# An antibody Fv against a cytochrome b5 heme-binding domain

The site on this cytochrome b5 heme-binding domain-containing protein posed a mixed chemical problem. Its helices and loops presented aromatic and aliphatic side chains beside charged ones, so a binder had to cover nonpolar surface while leaving polar groups with partners or access to water.

Target sequence: MADPLASPRPHLQSTKSFDPRTPVALEKPKEDPISYEELQKHDGSDPNHPVWVAVKGTIFDVSRNNAYGQGGNYHVFAGKDPSRALAMSSLKPEDCVPDWSDLEDKHKTVLDEWYTFFSKRYNIVGKVSHEAKL

Starting Fv: VH: QVQLQESGPGLVKPSETLSLTCTVSGFSGFILLDHWVRQAPGKGLEWLGVIIPGFGTGYNTPFTSRLTISVDTSKNQFSLKLSSVTAADTAVYYCARDGLRAPDHWGQGTLVTVSS VL: EIVLTQSPDFQSVTPKEKVTITCRASQSVGKSLHWYQQKPDQSPKLLIKHASTLASGIPSRFSGSGSGTDFTLTINSLEAEDAATYYCQQGSLLTPTFGQGTKLEIK

The two are predicted to dock like this:
Amino acid sequence: MADPLASPRPHLQSTKSFDPRTPVALEKPKEDPISYEELQKHDGSDPNHPVWVAVKGTIFDVSRNNAYGQGGNYHVFAGKDPSRALAMSSLKPEDCVPDWSDLEDKHKTVLDEWYTFFSKRYNIVGKVSHEAKL
Amino acid sequence: QVQLQESGPGLVKPSETLSLTCTVSGFSGFILLDHWVRQAPGKGLEWLGVIIPGFGTGYNTPFTSRLTISVDTSKNQFSLKLSSVTAADTAVYYCARDGLRAPDHWGQGTLVTVSS
Amino acid sequence: EIVLTQSPDFQSVTPKEKVTITCRASQSVGKSLHWYQQKPDQSPKLLIKHASTLASGIPSRFSGSGSGTDFTLTINSLEAEDAATYYCQQGSLLTPTFGQGTKLEIK
């Protein structure tokens, strides 16, 4: 006999997800322009600030993941746009910069996969402003 | 430069838990993506799951209820536990480290036999 | 789930011949398609990464091509040591799958 009501499943997200064991409900993405200087304040050094990481210029709130906090394996990314490092799968601080334009296509593909990974797991706070003001 | 070695019991009884450890040596400076892959006798490769320390784990759909992958970064080890095994779980189990979405360093593999 | 279908399942080949093995994905994987060689009682060995890039130490007689859903592994002049089973693998979305394998034997 078929179940007369479809029961919600505890994990309705895609198979093979890397999410924490508890599903995360995501807010609608925000598009607020945010300066790189403001992004840098969200590096985990101030406990009153959420921790942010930008990927391809989109800013994600990663506060729920202690790996970005002090002493965490990914703290080197906190308060930055480390798109280049993510494209290269690098943890080197010198690679934690936004510019990936000179990288080979295989690295750009990896970066897009990281963007998708972040977008499925973290709220989008805004976008890094690209305007240079003199 | 990276070397991986599987270890654990070669014989497991039905309904028990299969437990393996992979010890990794060699340089790191990269985000770690570490995989378990198995191969039943005479069959193809079957991906089981992956761990990214600090991010989480991903599991192949048939195994989501029985499989746990964990890591101990202080020992450079990651582990597999597969519960409620049957004869269908008899296979060579490989650990592998991912470079850029392609596992490029593999352990030698260890045969695990589930004997009823 | 992305299903990879290889052709042929099996091929008996003569040394020095050109051999072509195909892999078709059920949906686009871009260039995230990789090829492995596995000899009996050995671990898989990465041959081609990202559709067309030769892995370190792999002889130049191996080559790969394709993007999206259709991919080809070519051995331009088969050597006896190339008798093995070959697998394609997709690495899209951090959730890889493998093709069913293609076994090459020497006539």

All structures and binding effects described here were computed, not measured. Residues are numbered sequentially along each chain, without an antibody numbering scheme. Each variant was made from, and compared with, the best design so far, called the baseline.

## CDR-H1 and CDR-H2

Heavy-chain F30V replaced a CDR-H1 phenylalanine that rested against target S89. The mutation was expected to improve binding, and it entered the baseline. Valine only grazed target S89 and L91, so the contacts did not explain the gain. A large ring may simply have been awkward beside this target loop.

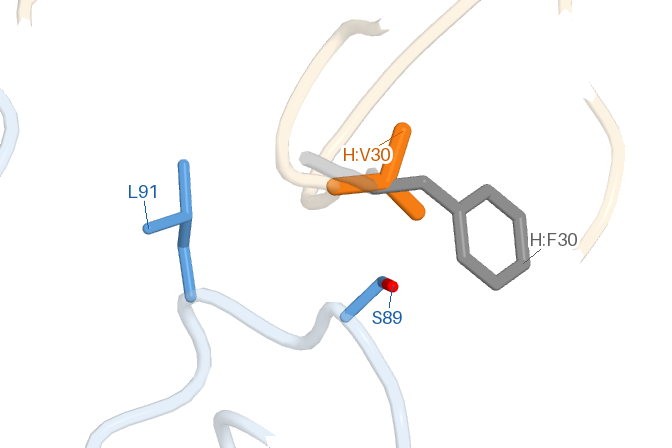
Heavy-chain F30V beside target S89 and L91, with the old binder laid onto the new pose, the old side chain gray, the new one orange and target residues blue. Throughout, dashed lines are the polar contacts of just the one model drawn; a bond that most other predictions lack is treated as absent in the text.

Heavy-chain G58T added a side chain where a CDR-H2 glycine had lightly brushed target S17 and F18. This variant was predicted to bind more weakly than the baseline and was set aside. Threonine found no stable contact and the pose shifted: heavy-chain Y59 left target R21, while the heavy-chain G99 backbone gained a hydrogen bond to target S89. The position may have needed glycine's small size or flexibility.

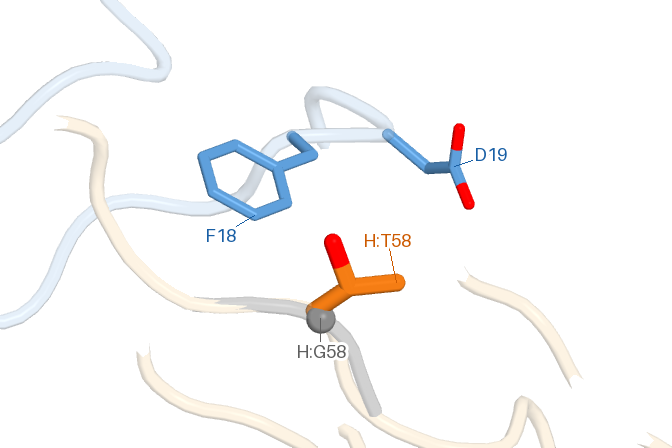
Heavy-chain G58T near target F18 and D19, with the old binder laid onto the new pose.

Heavy-chain V30H+I31M changed the lightly engaged V30 along with I31, which lay against target F77, S89, L91 and W114 and shared a backbone hydrogen bond with S89. In the prediction, the variant seemed to bind less strongly than the baseline, and it was dropped. Histidine remained peripheral, while methionine kept isoleucine's contacts and also reached target Y74 and L86. Ordering a flexible methionine may have cost more than that reach returned, although histidine could also have been responsible.

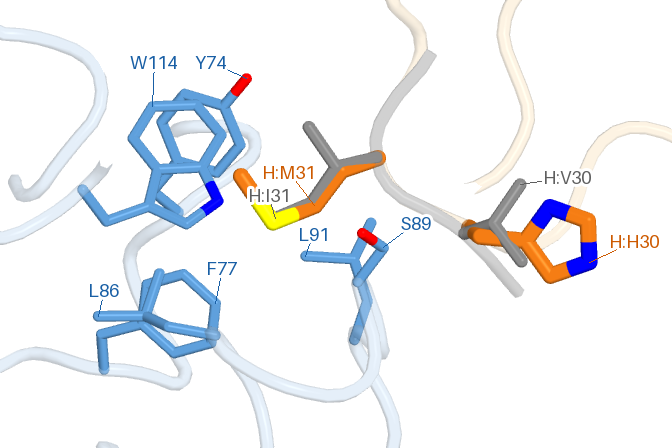
Heavy-chain V30H+I31M with target Y74, F77, L86, S89, L91 and W114.

Heavy-chain F55L altered a CDR-H2 residue nestled among target Y74, W114, F117 and F118. Once it was in the sequence, predicted affinity was much higher, and the mutation was carried forward. In a shifted pose, leucine contacted target Y68, Y74, W114 and F117, and heavy-chain I31 also met target Y74. A smaller, branched side chain probably fitted this aromatic cluster more easily than another rigid ring.

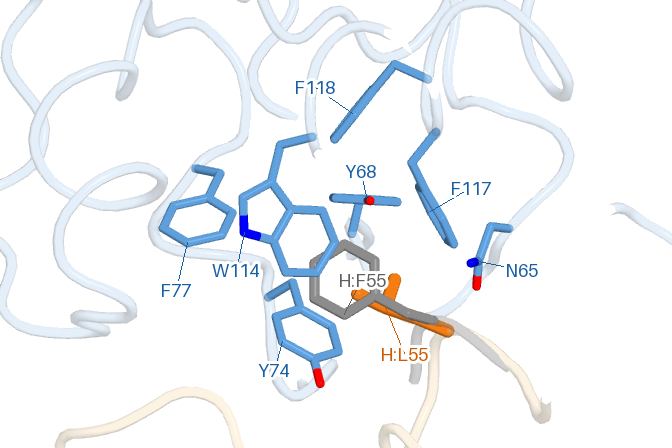
Heavy-chain F55L among target Y68, Y74, W114, F117 and F118.

## CDR-H2 and the light-chain loops

Heavy-chain G56E + light-chain P96S changed a glycine that skimmed target F18 and a CDR-L3 proline with no lasting target contact. With both introduced, the modelled Fv became a much tighter binder and the new baseline.

The glutamate lay along target R21, F117 and R121, forming a salt bridge with R121. The pose moved, bringing light-chain L93 onto target F18, W114 and F117. Meanwhile, heavy-chain V50 and I52 left target F18, and heavy-chain I31 left target Y74. The serine made no steady contact, but removing proline may have let CDR-L3 settle against the aromatic surface. This variant could not separate that effect from the charge pairing.

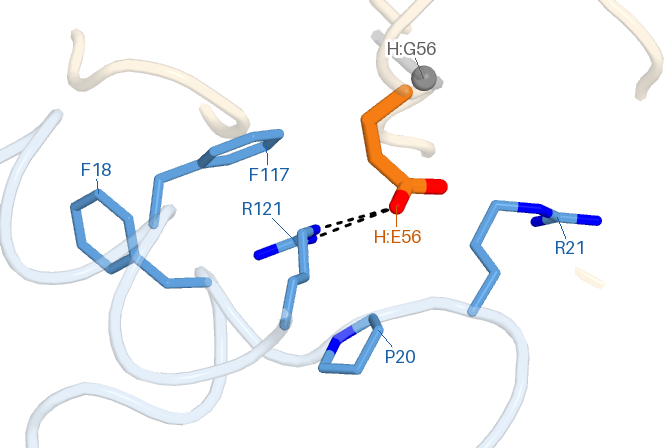
Heavy-chain G56E with target F18, P20, R21, F117 and R121.

Light-chain H50Q+S92N replaced a CDR-L2 histidine lying against target K106 and a CDR-L3 serine in marginal contact with target S17, F18 and E113. The computed verdict was sharply reduced binding, so neither mutation was kept. Glutamine still met target K106, and asparagine hydrogen-bonded to target S17 and pressed against F18, while heavy-chain E56 lost target R21. The larger residue at light-chain 92 may have crowded its loop despite the added contacts, though losing the histidine ring could also have mattered.

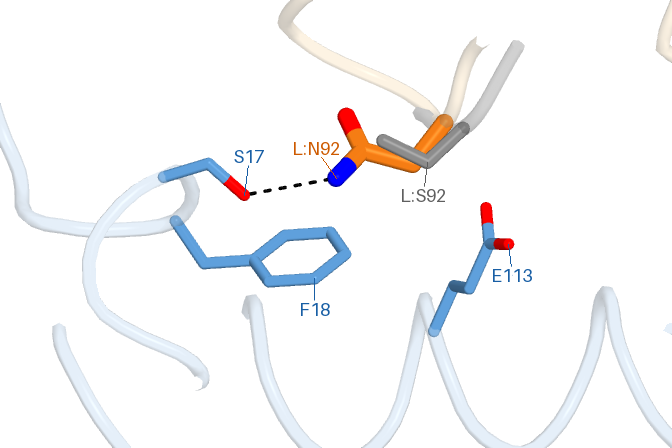
Light-chain S92N with target S17, F18 and E113.

## Across the heavy-chain loops

Heavy-chain Y59D removed a CDR-H2 tyrosine that leaned on target R21. It was expected to leave binding about as it was, and the baseline stood. Aspartate made no persistent contact, despite carrying the opposite charge to arginine. The tyrosine contact therefore appeared to contribute little.

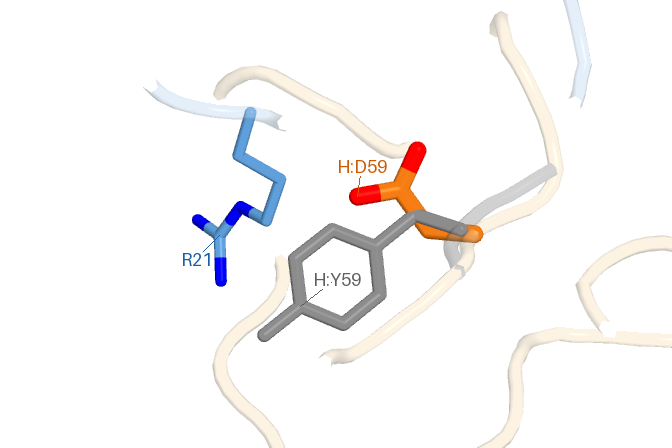
Heavy-chain Y59D and target R21.

Heavy-chain P103L changed a CDR-H3 proline that had no regular contact with the target. This variant was predicted to bind about as strongly as the baseline and was not adopted. Leucine also stayed off the target, although heavy-chain L100 gained contact with target M88. The position probably tolerated the change because it lay outside the binding surface.

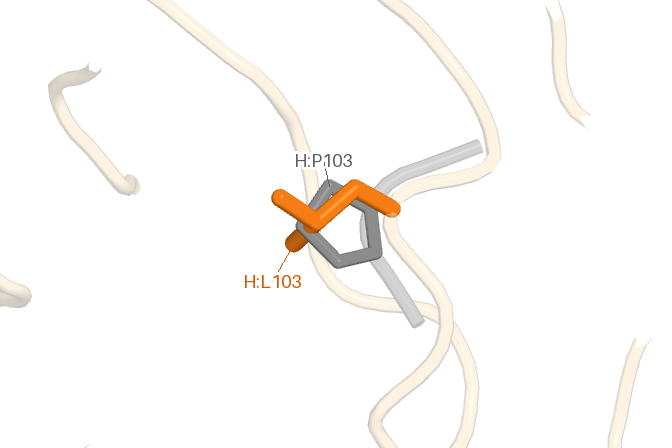
Heavy-chain P103L, with no target residue close enough to be drawn.

Heavy-chain P53V replaced a CDR-H2 proline whose backbone hydrogen-bonded to target Y74. The modelled variant seemed to bind about as well as the baseline, so proline stayed. Valine preserved that bond, plausibly because it did not depend on the side chain. Heavy-chain I31 gained target Y74, whereas heavy-chain G54 lost its bond to target N65 and heavy-chain E56 left target R21. These changes were apparently minor or offsetting.

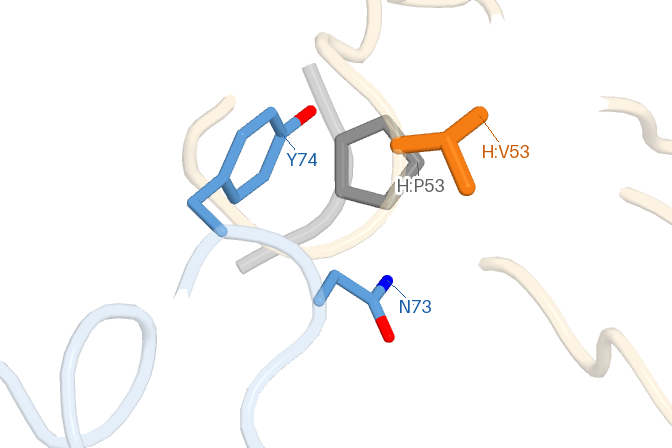
Heavy-chain P53V beside target N73 and Y74.

Heavy-chain G54A added a methyl group to the glycine whose backbone bonded to target N65. With alanine in the sequence, computed affinity was essentially unchanged, and the baseline kept glycine. The hydrogen bond survived, suggesting that the loop had room for a small side chain.

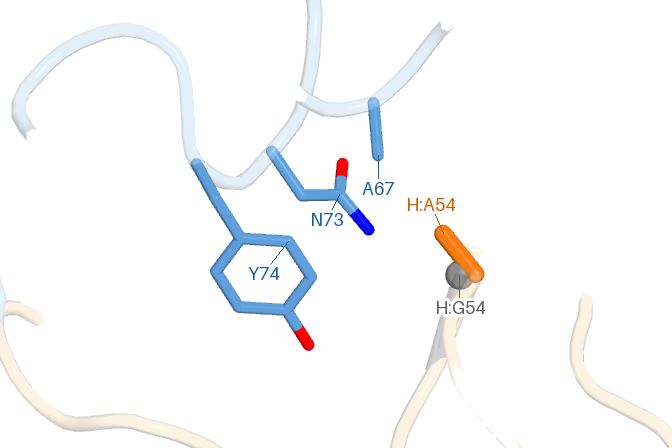
Heavy-chain G54A near target A67, N73 and Y74.

Heavy-chain V30S+E56G changed the valine at the edge of target S89 and L91, and removed the glutamate that contacted target R21 and F117 and paired with R121. Once these were introduced, the Fv was predicted to be neither tighter nor weaker, and the baseline was retained. Serine only brushed target S89, S90 and L91, and glycine scarcely reached target F117. Unless serine compensated for its loss, the salt bridge was dispensable. That hinted at a role for light-chain P96S in the earlier gain, although it was never tested alone.

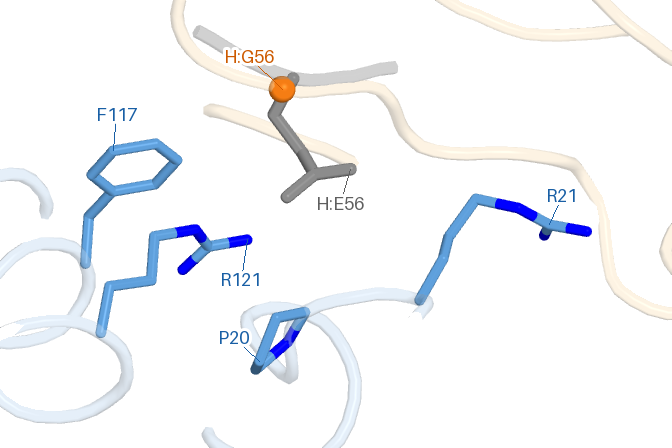
Heavy-chain E56G with target P20, R21, F117 and R121.

## CDR-L2 and CDR-L3

Light-chain H50Y exchanged the histidine against target K106 for a larger ring. The predicted verdict was roughly unchanged binding, and histidine remained. Tyrosine contacted the same lysine, suggesting that either ring could cover its aliphatic stem.

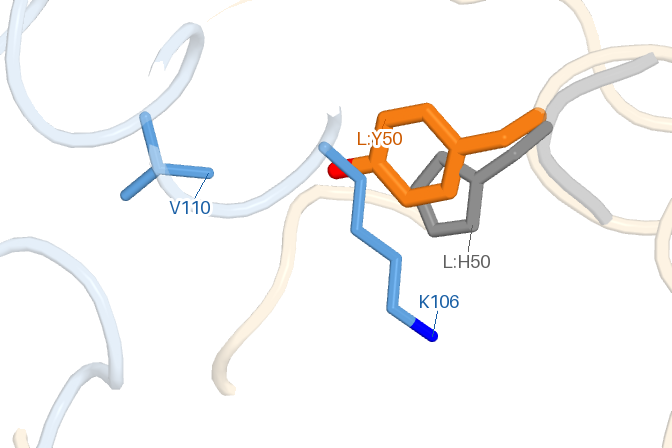
Light-chain H50Y with target K106 and V110.

Light-chain S92T+L94T altered the serine bordering target S17, F18 and E113, and a leucine that covered target F18 and F117. The pair was expected to weaken binding greatly and was discarded. Light-chain T92 only grazed target E113, while light-chain T94 kept target F117 but lost F18.

The pose shifted, and light-chain L93 lost both its packing against target F18 and its backbone hydrogen bond to target E113. Heavy-chain E56 also left target R21. New contacts from heavy-chain I31 to target Y74 and from the heavy-chain T64 backbone to target R21 evidently did not compensate. Uncovering target F18 was a likely cause, but either mutation could have disturbed the loop.

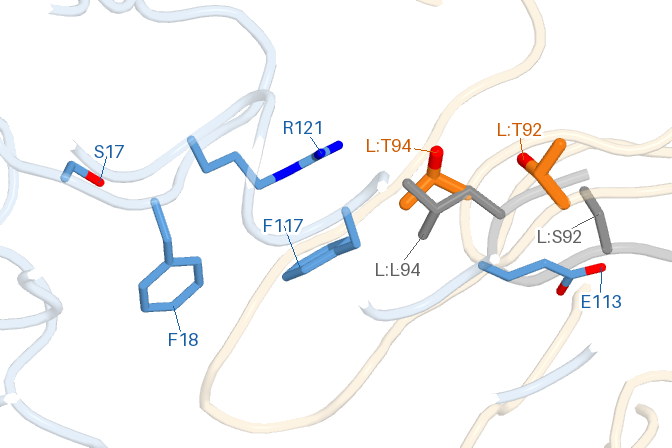
Light-chain S92T+L94T with target S17, F18, E113, F117 and R121.

## CDR-H2 at the aromatic cluster

Heavy-chain I52L+L55Y changed an isoleucine resting on target W114 and the leucine seated among target Y68, Y74, W114 and F117. This variant was computed to bind more weakly than the baseline and was not kept. Heavy-chain L52 reached target W114 and F117, but the tyrosine lost the cluster and merely skirted target A67 and N73. Heavy-chain P53 gained packing against target N73 and Y74, and heavy-chain E56 lost target R21. Tyrosine was probably too large or polar for the leucine's place, though its effect was not isolated.

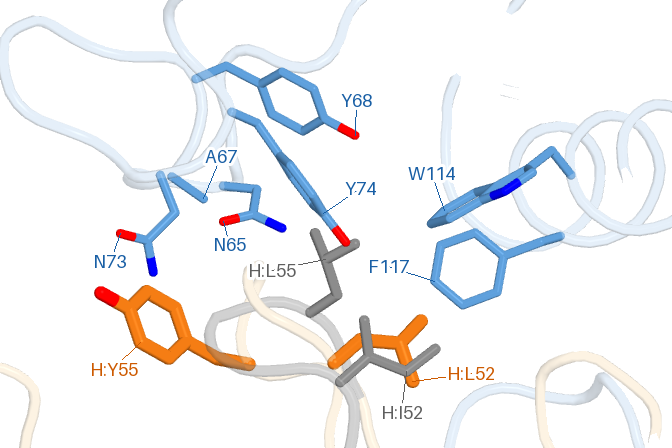
Heavy-chain I52L+L55Y with target A67, Y68, N73, Y74, W114 and F117.

## The whole interface

The best design carried heavy-chain F30V+F55L+G56E and light-chain P96S. It was predicted to bind far more strongly than the start, with a confidently modelled interface.

Its sequence: VH: QVQLQESGPGLVKPSETLSLTCTVSGFSGVILLDHWVRQAPGKGLEWLGVIIPGLETGYNTPFTSRLTISVDTSKNQFSLKLSSVTAADTAVYYCARDGLRAPDHWGQGTLVTVSS VL: EIVLTQSPDFQSVTPKEKVTITCRASQSVGKSLHWYQQKPDQSPKLLIKHASTLASGIPSRFSGSGSGTDFTLTINSLEAEDAATYYCQQGSLLTSTFGQGTKLEIK

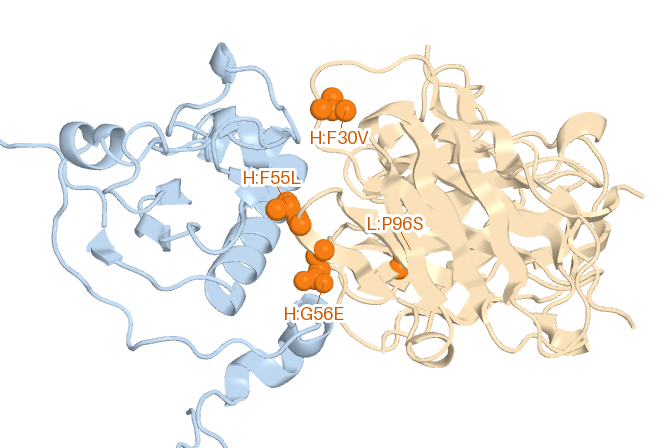
The final complex, with the target pale blue, the binder pale orange and side chains that differ from the start shown as orange spheres.

The predictions favored branched aliphatic side chains against the target's aromatic surface. The clearest case was leucine at heavy-chain 55, accompanied by heavy-chain I31 and I52 on target W114 and light-chain L93 and L94 over target F18 and F117. Backbone hydrogen bonds from heavy-chain G29, I31, P53 and G54 flanked this core. Heavy-chain L100 lay against target K106 and H107, and heavy-chain R101 paired with target E113, though neither was varied.

Around the core, the favored design had a compact residue at heavy-chain 30, glycine at heavy-chain 58, and serines at light-chain 92 and 96. Heavy-chain 53, 54, 59 and 103 tolerated the mutations tried, light-chain 50 accepted either ring, and the charge at heavy-chain 56 appeared optional. The predictions argued against aromatic rings at heavy-chain 55 and threonine at heavy-chain 58. On the less certain evidence of paired mutations, they also disfavored methionine at heavy-chain 31, a larger residue at light-chain 92 and a small polar one at light-chain 94.